# Side-chain choices for a nanobody against an archaeal thioredoxin

The target is a thioredoxin from Archaea: MSSPEATSAPIHVESSDHLDELITDHEVVLVDYHAEWCGPCKMLEPTVEEIAEETDAVVAKVDIDELQELARSQQIRSVPTLQFYAHGEQLKEVIGVQSKEDLVDIIDAAA

The starting binder is a nanobody (VHH): EVQLVESGGGLVQPGGSLTLSCAASGFTSSIYYNAWYRQAPGKKRELVAGIYYDGKAKYADSVKGRFTISRDNAKNSVYLQMNSLRAEDTAVYYCAAYLPLPDSTGLKMYWGQGTLVTVSS

Computed backbone of the complex, before any changes:
């Protein structure tokens, strides 16, 4: 009937180690770098929620103000920024709001 | 091309006041959001205050009631008025500006070089 909430909803990343664990432990991970003040990030939220519910990808959300060192180490210079990982490797990075269809296409190609 | 220049830092006694300024140049679009961050030695950088293009402001709990962020759109400048300064306010203060991407799908962040504030007896 329903999936566990952690696998059917975006996961709030609490540390760099937490993100590393997610990327390592799951086949496909979509990482969403965002900020509370970022209007375009809010426009993207329903899309990444649907992706978490409807695909096997794990959606990991990184707040760049909470995890500033992580964001800087990944050279995040814009929000939202989406990074796609498959089997522990970054396959693609896209900047800005994207359509659900485009994101799902990337996820499907990664699997 | 976008440049942010902070000024106004210095040495001040506890209970004193300083005004930080950040002048922005090298762009043609409006700044969506300005913020001040600070980083004390050995600490993580933290948000101090932010202000949206419409003037709405937000503050960290640790500075609420003591600091005021404001902006002057004609001068492309943002200010941080710091009152009732404490030793724990000692840090390098960084100005940030977030501007719309050309395609309007996101925001690009720019940082100044920082200005040192030392609160010490």
């Amino acid at each position: 009937m329903s999936s566990p909430e952690a696998t059917s909803a975006p996961i709030h990343v609490e540390s760099s180690d937490h993100l590393d664990e997610l990327i390592t432990d799951h086949e496909v991970v979509l990482v969403d770098y965002h900020a509370e003040w970022c209007g375009p990030c809010k426009m993207l939220e329903p899309t990444v929620e649907e992706i978490a519910e409807e695909t096997d990808a794990v959606v990991a959300k990184v707040d760049i103000d909470e995890l500033q060192e992580l964001a800087r180490s990944q050279q995040i210079r814009s929000v939202p920024t989406l990074q796609f990982y498959a089997h522990g490797e970054q396959l693609k990075e896209v900047i800005g709001v994207q359509s659900k269809e485009d994101l799902v296409d990337i996820i499907d190609a990664a699997a | 091309e976008v440049q942010l220049v902070e000024s106004g830092g210095g040495l001040v006694q506890p209970g004193g006041s300083l005004t930080l300024s950040c002048a922005a140049s090298g762009f043609t679009s409006s700044i969506y959001y300005n913020a001040w961050y600070r980083q004390a030695p050995g600490k993580k950088r933290e948000l101090v205050a932010g202000i949206y293009y419409d003037g709405k402001a937000k503050y960290a709990d640790s500075v609420k009631g003591r600091f005021t962020i404001s902006r002057d759109n004609a001068k492309n400048s943002v200010y941080l008025q710091m009152n009732s300064l404490r030793a724990e306010d000692t840090a390098v203060y960084y100005c940030a500006a977030y501007l719309p991407l050309p395609d309007s799908t996101g925001l690009k962040m720019y940082w100044g070089q920082g200005t040192l504030v030392t609160v010490s007896s």

The site centres on the target's W37, C38, G39 and P40. It extends over the loop from I76 to P80, a patch around I64, D65 and Q68, and an edge at G96 and V97. The nanobody meets it with all three CDR loops and part of its framework. Numbering is sequential along each chain and follows no antibody scheme, and the binder's Y37 should not be confused with the target's W37.

All structures and binding outcomes here are computed predictions, not measurements. Each mutant is compared with the parent, meaning the best design up to that point.

## CDR3 and CDR1 around the target's loops

M109L, in CDR3, ranks far lower than the starting design. Methionine lies against the target's I64, I76, R77 and S78, with a main-chain hydrogen bond to R77. Leucine keeps that bond but loses the packing, and the binder's framework gives up some contact with target D65 and Q68. The likely problem is shape: a shorter, branched side chain cannot follow the path of a flexible methionine.

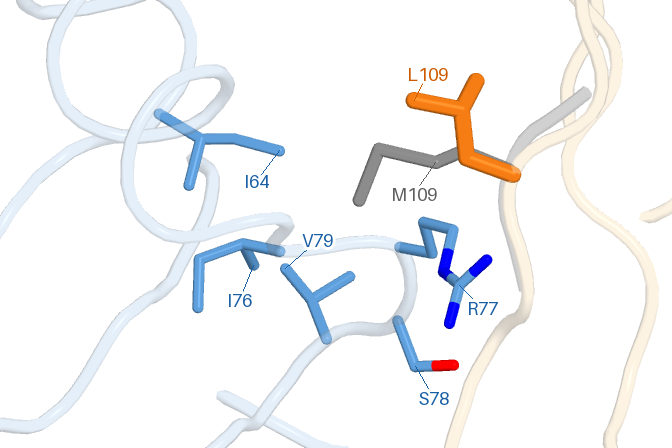
M109L beside target I64 and I76 to V79, with the old side chain in gray, the new one in orange and target residues in blue. Each close-up shows one of several predicted models, with close polar atoms joined by dashes; the text goes by what most predictions agree on, which may be fewer bonds.

With Y33W, in CDR1, predicted binding is much weaker. Either ring rests against the target's W37, but in the mutant the binder's Y37 and R45 no longer pack against target Q68, and its T105 leaves target G96. Fitting a bulkier ring here may shift the nanobody enough to disturb other parts of the interface.

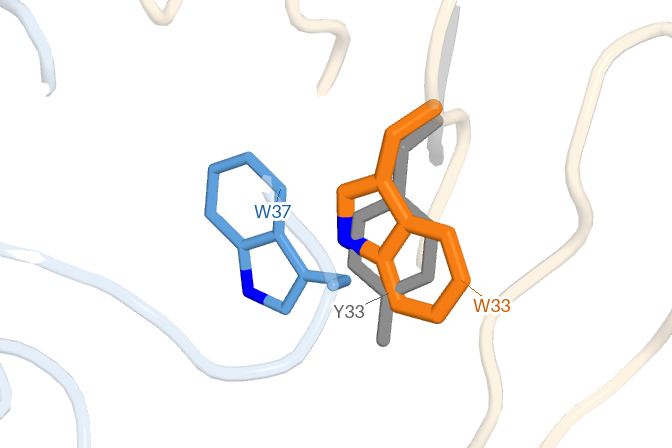
Y33W next to the target's W37.

The neighbouring CDR1 substitution Y32R leaves the ranking about where it was. Tyrosine hydrogen bonds to the backbone of target G39, whereas arginine finds no lasting partner. CDR3 meanwhile gains contacts with target P40, M43 and S78 and loses those with G96 and I64. These changes may cancel out, and the parent keeps Y32.

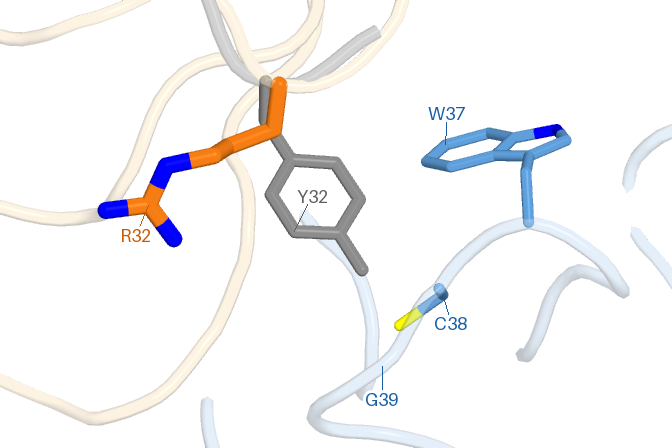
Y32R with target W37, C38 and G39.

L107W, back in CDR3, ranks far below the parent. Leucine nestles among the target's W37, C38 and P40 while its backbone hydrogen bonds to that of target V79. The mutant cannot be placed reliably, so there are no new contacts to interpret. A reasonable guess is that tryptophan is too large for the space.

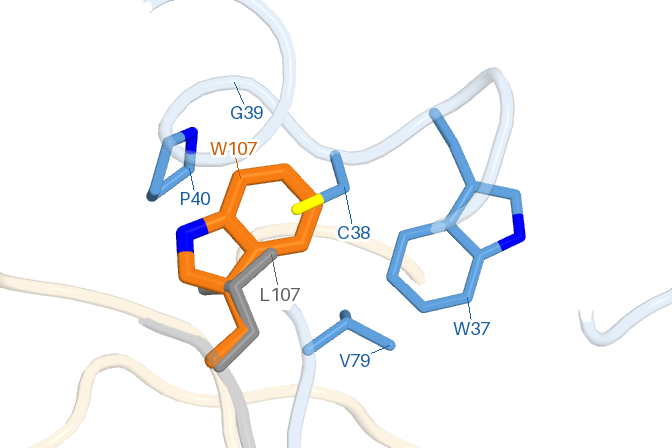
L107W with target W37 to P40 and V79.

## CDR1 beside the target's G39

Y32L weakens predicted binding. A leucine side chain cannot replace tyrosine's hydrogen bond to the target's G39 backbone, and it settles against nothing else on the target. Binder L107 also loses target P40, and binder M109 loses target I64, which suggests that the loosening spreads into CDR3.

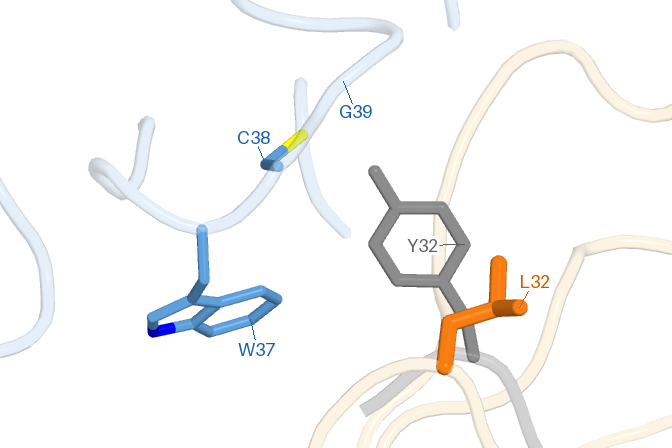
Y32L near target W37, C38 and G39.

The Y32F mutant ranks lower too. Phenylalanine retains the ring and removes only the hydroxyl, leaving a side chain that merely grazes target W37 and G39. The hydrogen bond disappears with no contact changes elsewhere, which is good reason to think that the hydroxyl itself matters.

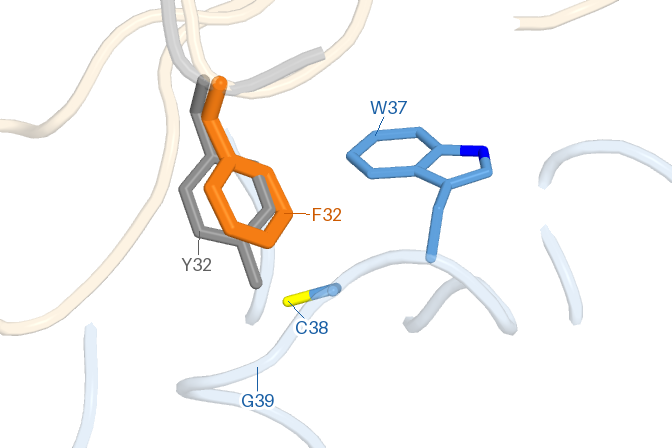
Y32F alongside the target's W37, C38 and G39.

Predicted binding is also weaker for Y32E. Glutamate loses the bond to target G39 and forms no stable replacement. Binder T105 moves from target G96 toward P40 and M43, as it does with arginine at position 32, while binder R45 loses its packing against target Q68. If tyrosine donates its hydrogen bond to a backbone carbonyl, a charged carboxylate would be unable to stand in.

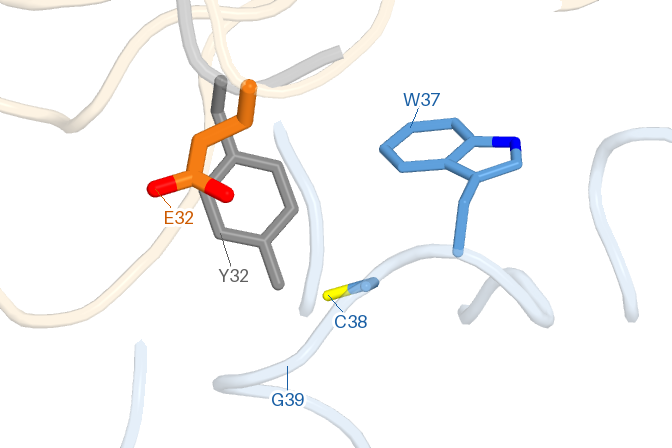
Y32E shown with target residues W37 to G39.

## CDR3 along the target's R77 and S78

K108H, in CDR3, ranks higher and becomes the new parent. Lysine only brushes the target's R77 and S78. Histidine sits against R77 and hydrogen bonds to its backbone and to S78, although binder M109 loses touch with target I64. The compact ring plausibly holds its polar atoms closer to this loop than a long, mobile lysine can.

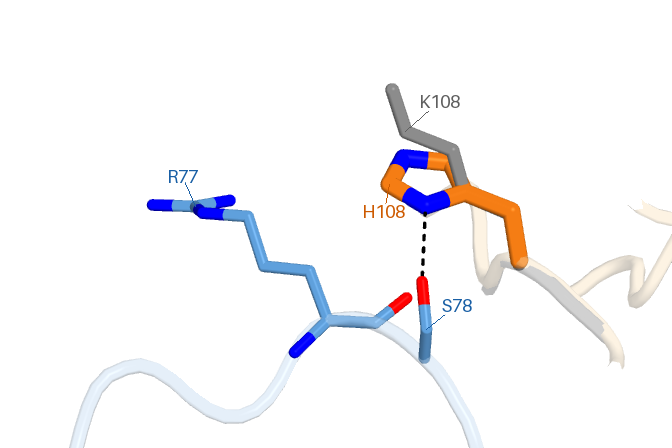
K108H beside target R77 and S78.

## Around the target's W37 to P40 segment

Y32L, now made in the parent carrying H108, again ranks lower. Here tyrosine hydrogen bonds to the target backbone at W37 as well as G39, and leucine holds on to neither. Binder L107 once more loses target P40. Seeing this in a second background supports the idea that a plain hydrophobic side chain is a poor replacement.

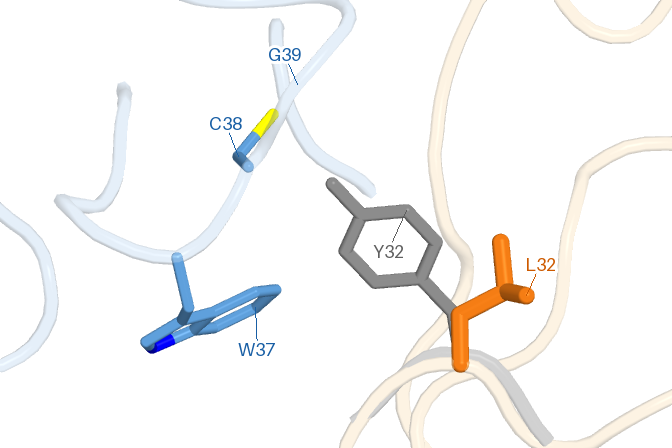
Y32L with the target's W37, C38 and G39.

L107M gives weaker predicted binding. Methionine preserves the main-chain bond to target V79 and the contacts with W37 and P40, but not the one with C38. Binder Y32 also loses its bond to target G39, although M109 regains target I64. Similar size and hydrophobicity do not appear to make up for leucine's forked shape.

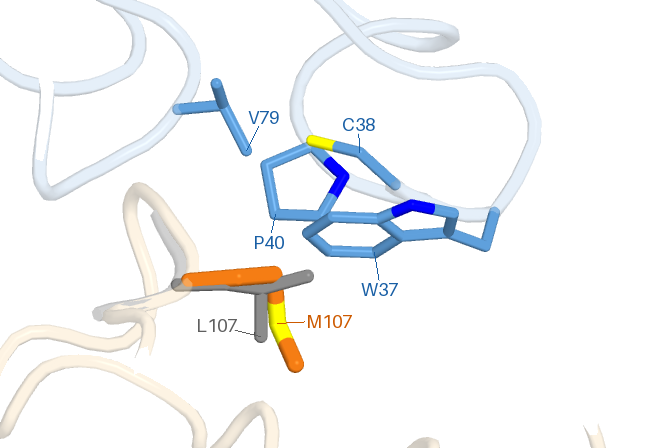
L107M among target W37, C38, P40 and V79.

The L107V mutant also falls below the parent. Valine likewise keeps the target's W37, P40 and V79 but misses C38, presumably because it is a carbon shorter. Binder M109 gains target W37 and I64, while binder Y37 loses target Q68. Since methionine and valine both give up C38, reaching that cysteine may be part of leucine's advantage.

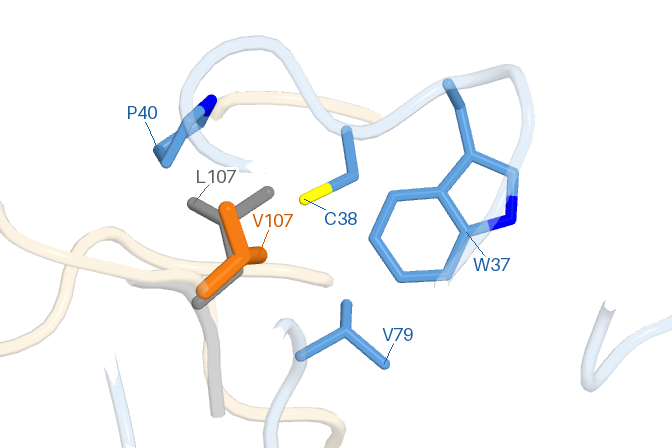
L107V with target W37, C38, P40 and V79.

With Y32D, in CDR1, the ranking drops. The hydrogen bonding to the target's W37 and G39 backbone is gone, aspartate makes no persistent contact, and the other contacts are unchanged. Aspartate is probably too short to reach, and in its charged form it has no side-chain hydrogen to donate.

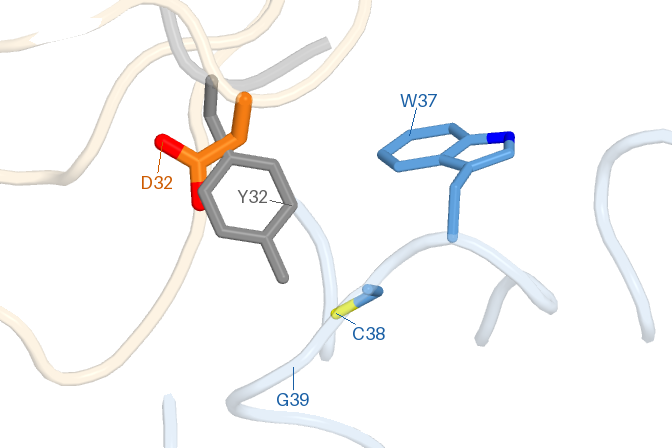
Y32D near the target segment W37 to G39.

## CDR3 at the target's V97

T105R, in CDR3, makes no clear difference to predicted binding, so threonine stays. In this parent, threonine simply leans on target V97. Arginine keeps that contact and adds hydrogen bonding to the V97 backbone. Extra bonds need not bring a net gain, perhaps because they replace bonds to water or restrain a flexible side chain.

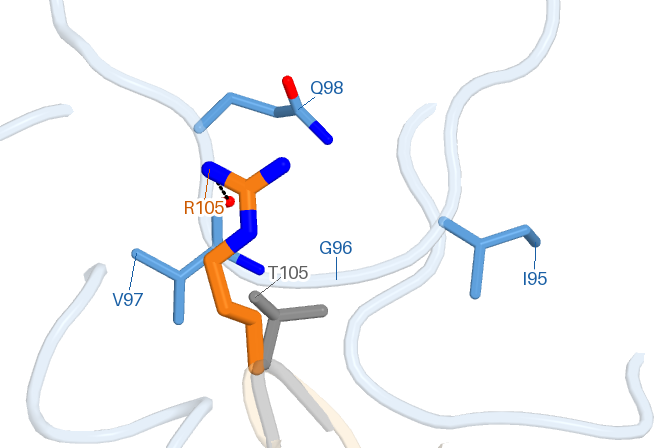
T105R beside target I95, G96, V97 and Q98.

## CDR1 at the target's W37 and G39

Y33L strengthens predicted binding and is carried forward with H108. Leucine lies against target W37 just as tyrosine does, so the differences are in its surroundings. Binder Y37 gains a hydrogen bond to target W37, and binder M109 now reaches target W37 and I64. In exchange, binder Y52 stops packing against target W37, as do binder Y37 and R45 against target Q68. Together with Y33W, this suggests that less bulk at position 33 lets the target's tryptophan settle better into the nanobody.

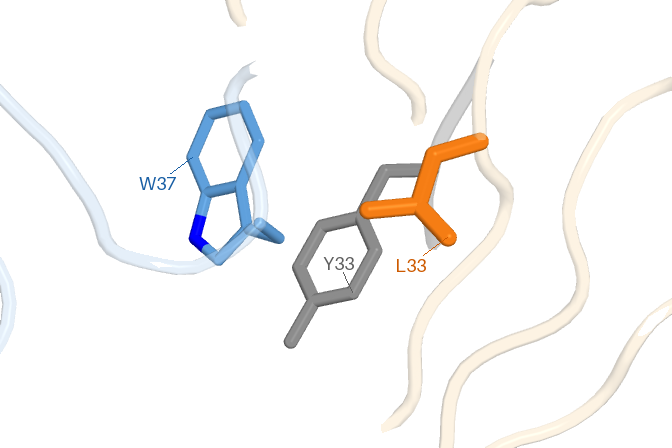
Y33L next to target W37.

Y32V ranks far lower than this new parent. Valine loses the hydrogen bond to target G39 and has no consistent contact of its own, while binder Y52 returns to target W37. Branching close to the backbone might strain CDR1, but the contacts do not explain why the drop is so large.

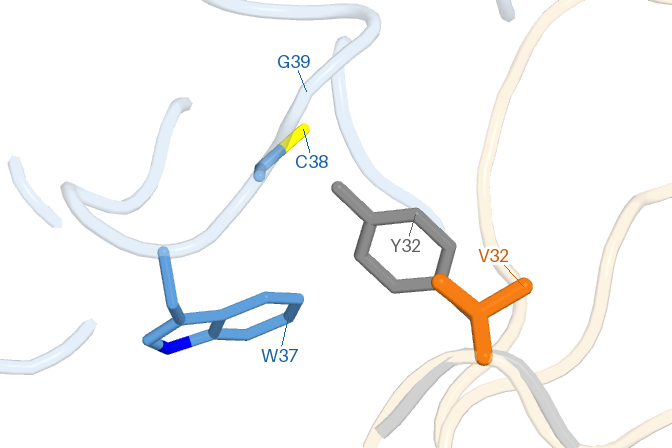
Y32V with target W37, C38 and G39.

## The polar side chains of CDR3 and CDR2

H108E ranks about level with the parent and is not kept. Histidine's packing and hydrogen bonds at target R77 and S78 give way to a glancing contact. Elsewhere, binder L101 picks up target S78, and T105 trades target G96 for P40 and M43. Those changes, or a loose attraction between glutamate and the target's R77, may compensate. Histidine's particular bonds therefore seem replaceable.

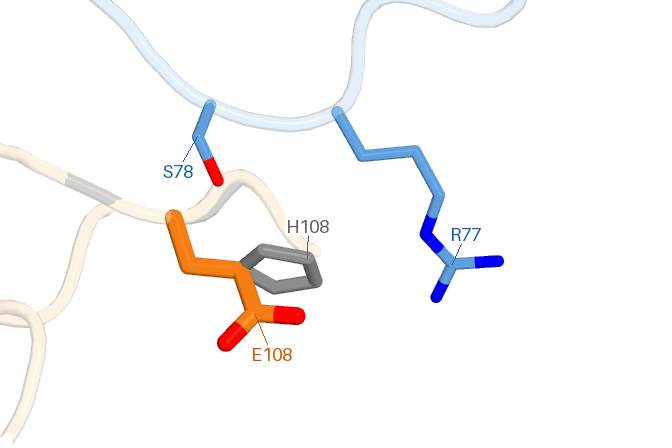
H108E alongside the target's R77 and S78.

Predicted binding is essentially unchanged by T105N, and the parent again keeps threonine. Asparagine preserves the packing and main-chain bond at target V97 while touching P40 in place of G96, and binder Y52 regains target W37. A bond between backbones needs no particular side chain, which may explain the tolerance here.

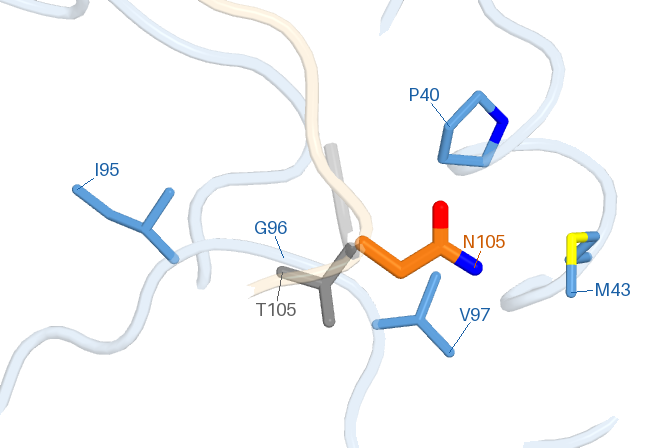
T105N with target P40, M43 and I95 to V97.

K58N, in CDR2, ranks lower. Lysine forms a salt bridge with target E36 in the starting design, but in the current parent it has no regular partner, and neither does asparagine. The only contact change is binder Y52 returning to target W37, which does not account for the result. Lost long-range attraction to this acidic target is one possibility.

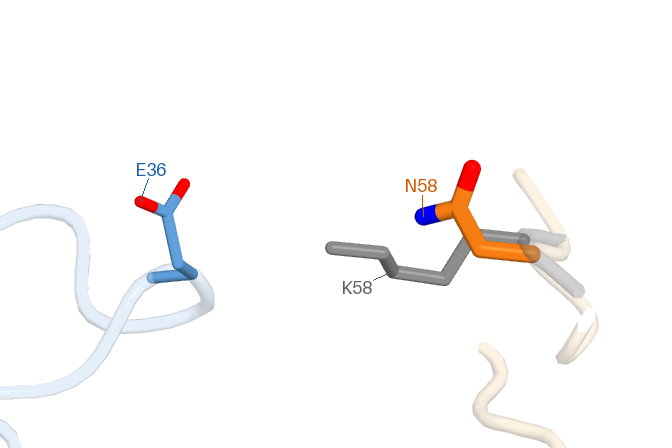
K58N and the target's E36.

## The base of CDR3 at the target's W37

Y98F ranks higher and is kept. The ring rests against target W37 with or without its hydroxyl. Binder M109 gains target S78, while binder T105 leaves target G96 and now bonds to the V97 backbone through its side chain instead of its main chain. The tyrosine makes no hydrogen bond to the target, so removing its hydroxyl may spare the cost of partly burying a polar group. Compare Y32F, where the same chemical change removes a hydroxyl that has a partner.

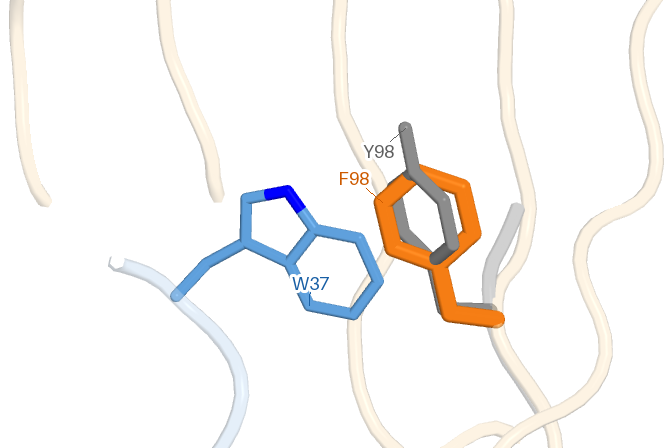
Y98F beside the target's W37.

## The whole interface

The best design overall carries Y33L, Y98F and K108H. It ranks far higher than the start, and its interface is predicted with confidence.

Its sequence is: EVQLVESGGGLVQPGGSLTLSCAASGFTSSIYLNAWYRQAPGKKRELVAGIYYDGKAKYADSVKGRFTISRDNAKNSVYLQMNSLRAEDTAVYYCAAFLPLPDSTGLHMYWGQGTLVTVSS

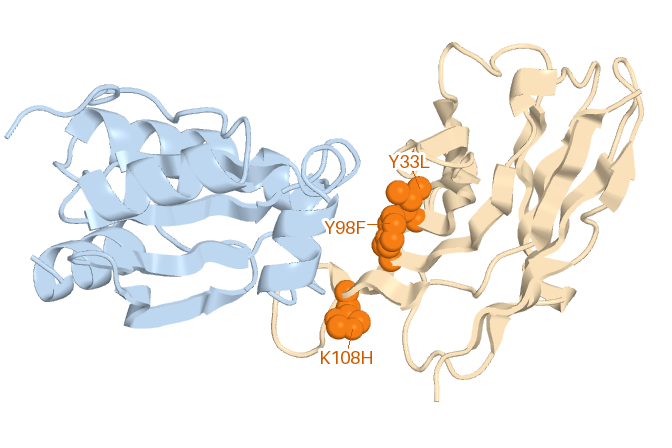
The final complex, with the target in pale blue, the binder in pale orange and the side chains that differ from the start as orange spheres.

The predictions favor a binder that surrounds the target's W37 with well-fitted hydrophobic side chains: leucine at 33, phenylalanine at 98, leucine at 107 and methionine at 109. Shape appears to matter as much as hydrophobicity. Leucine is the only residue tried at 107 that is seen to reach target C38, yet it is a poor substitute for methionine at 109. These two positions also pair their backbones with target V79 and R77, respectively.

Around that core, the predictions favor polar groups that reach the target's backbone. Tyrosine at binder position 32 bonds to target G39, and only arginine ranks level with it. At 108, histidine along target R77 and S78 is preferred to lysine, though glutamate does about as well. Position 105 accepts threonine, asparagine or arginine. The binder's Y37, K44, R45 and Y52 supply further hydrogen bonds, but their preferences are untested.

The substitutions to avoid, on these predictions, are tryptophan at 33 or 107, methionine or valine at 107, leucine at 109, asparagine in place of K58, and acidic or purely hydrophobic side chains at 32.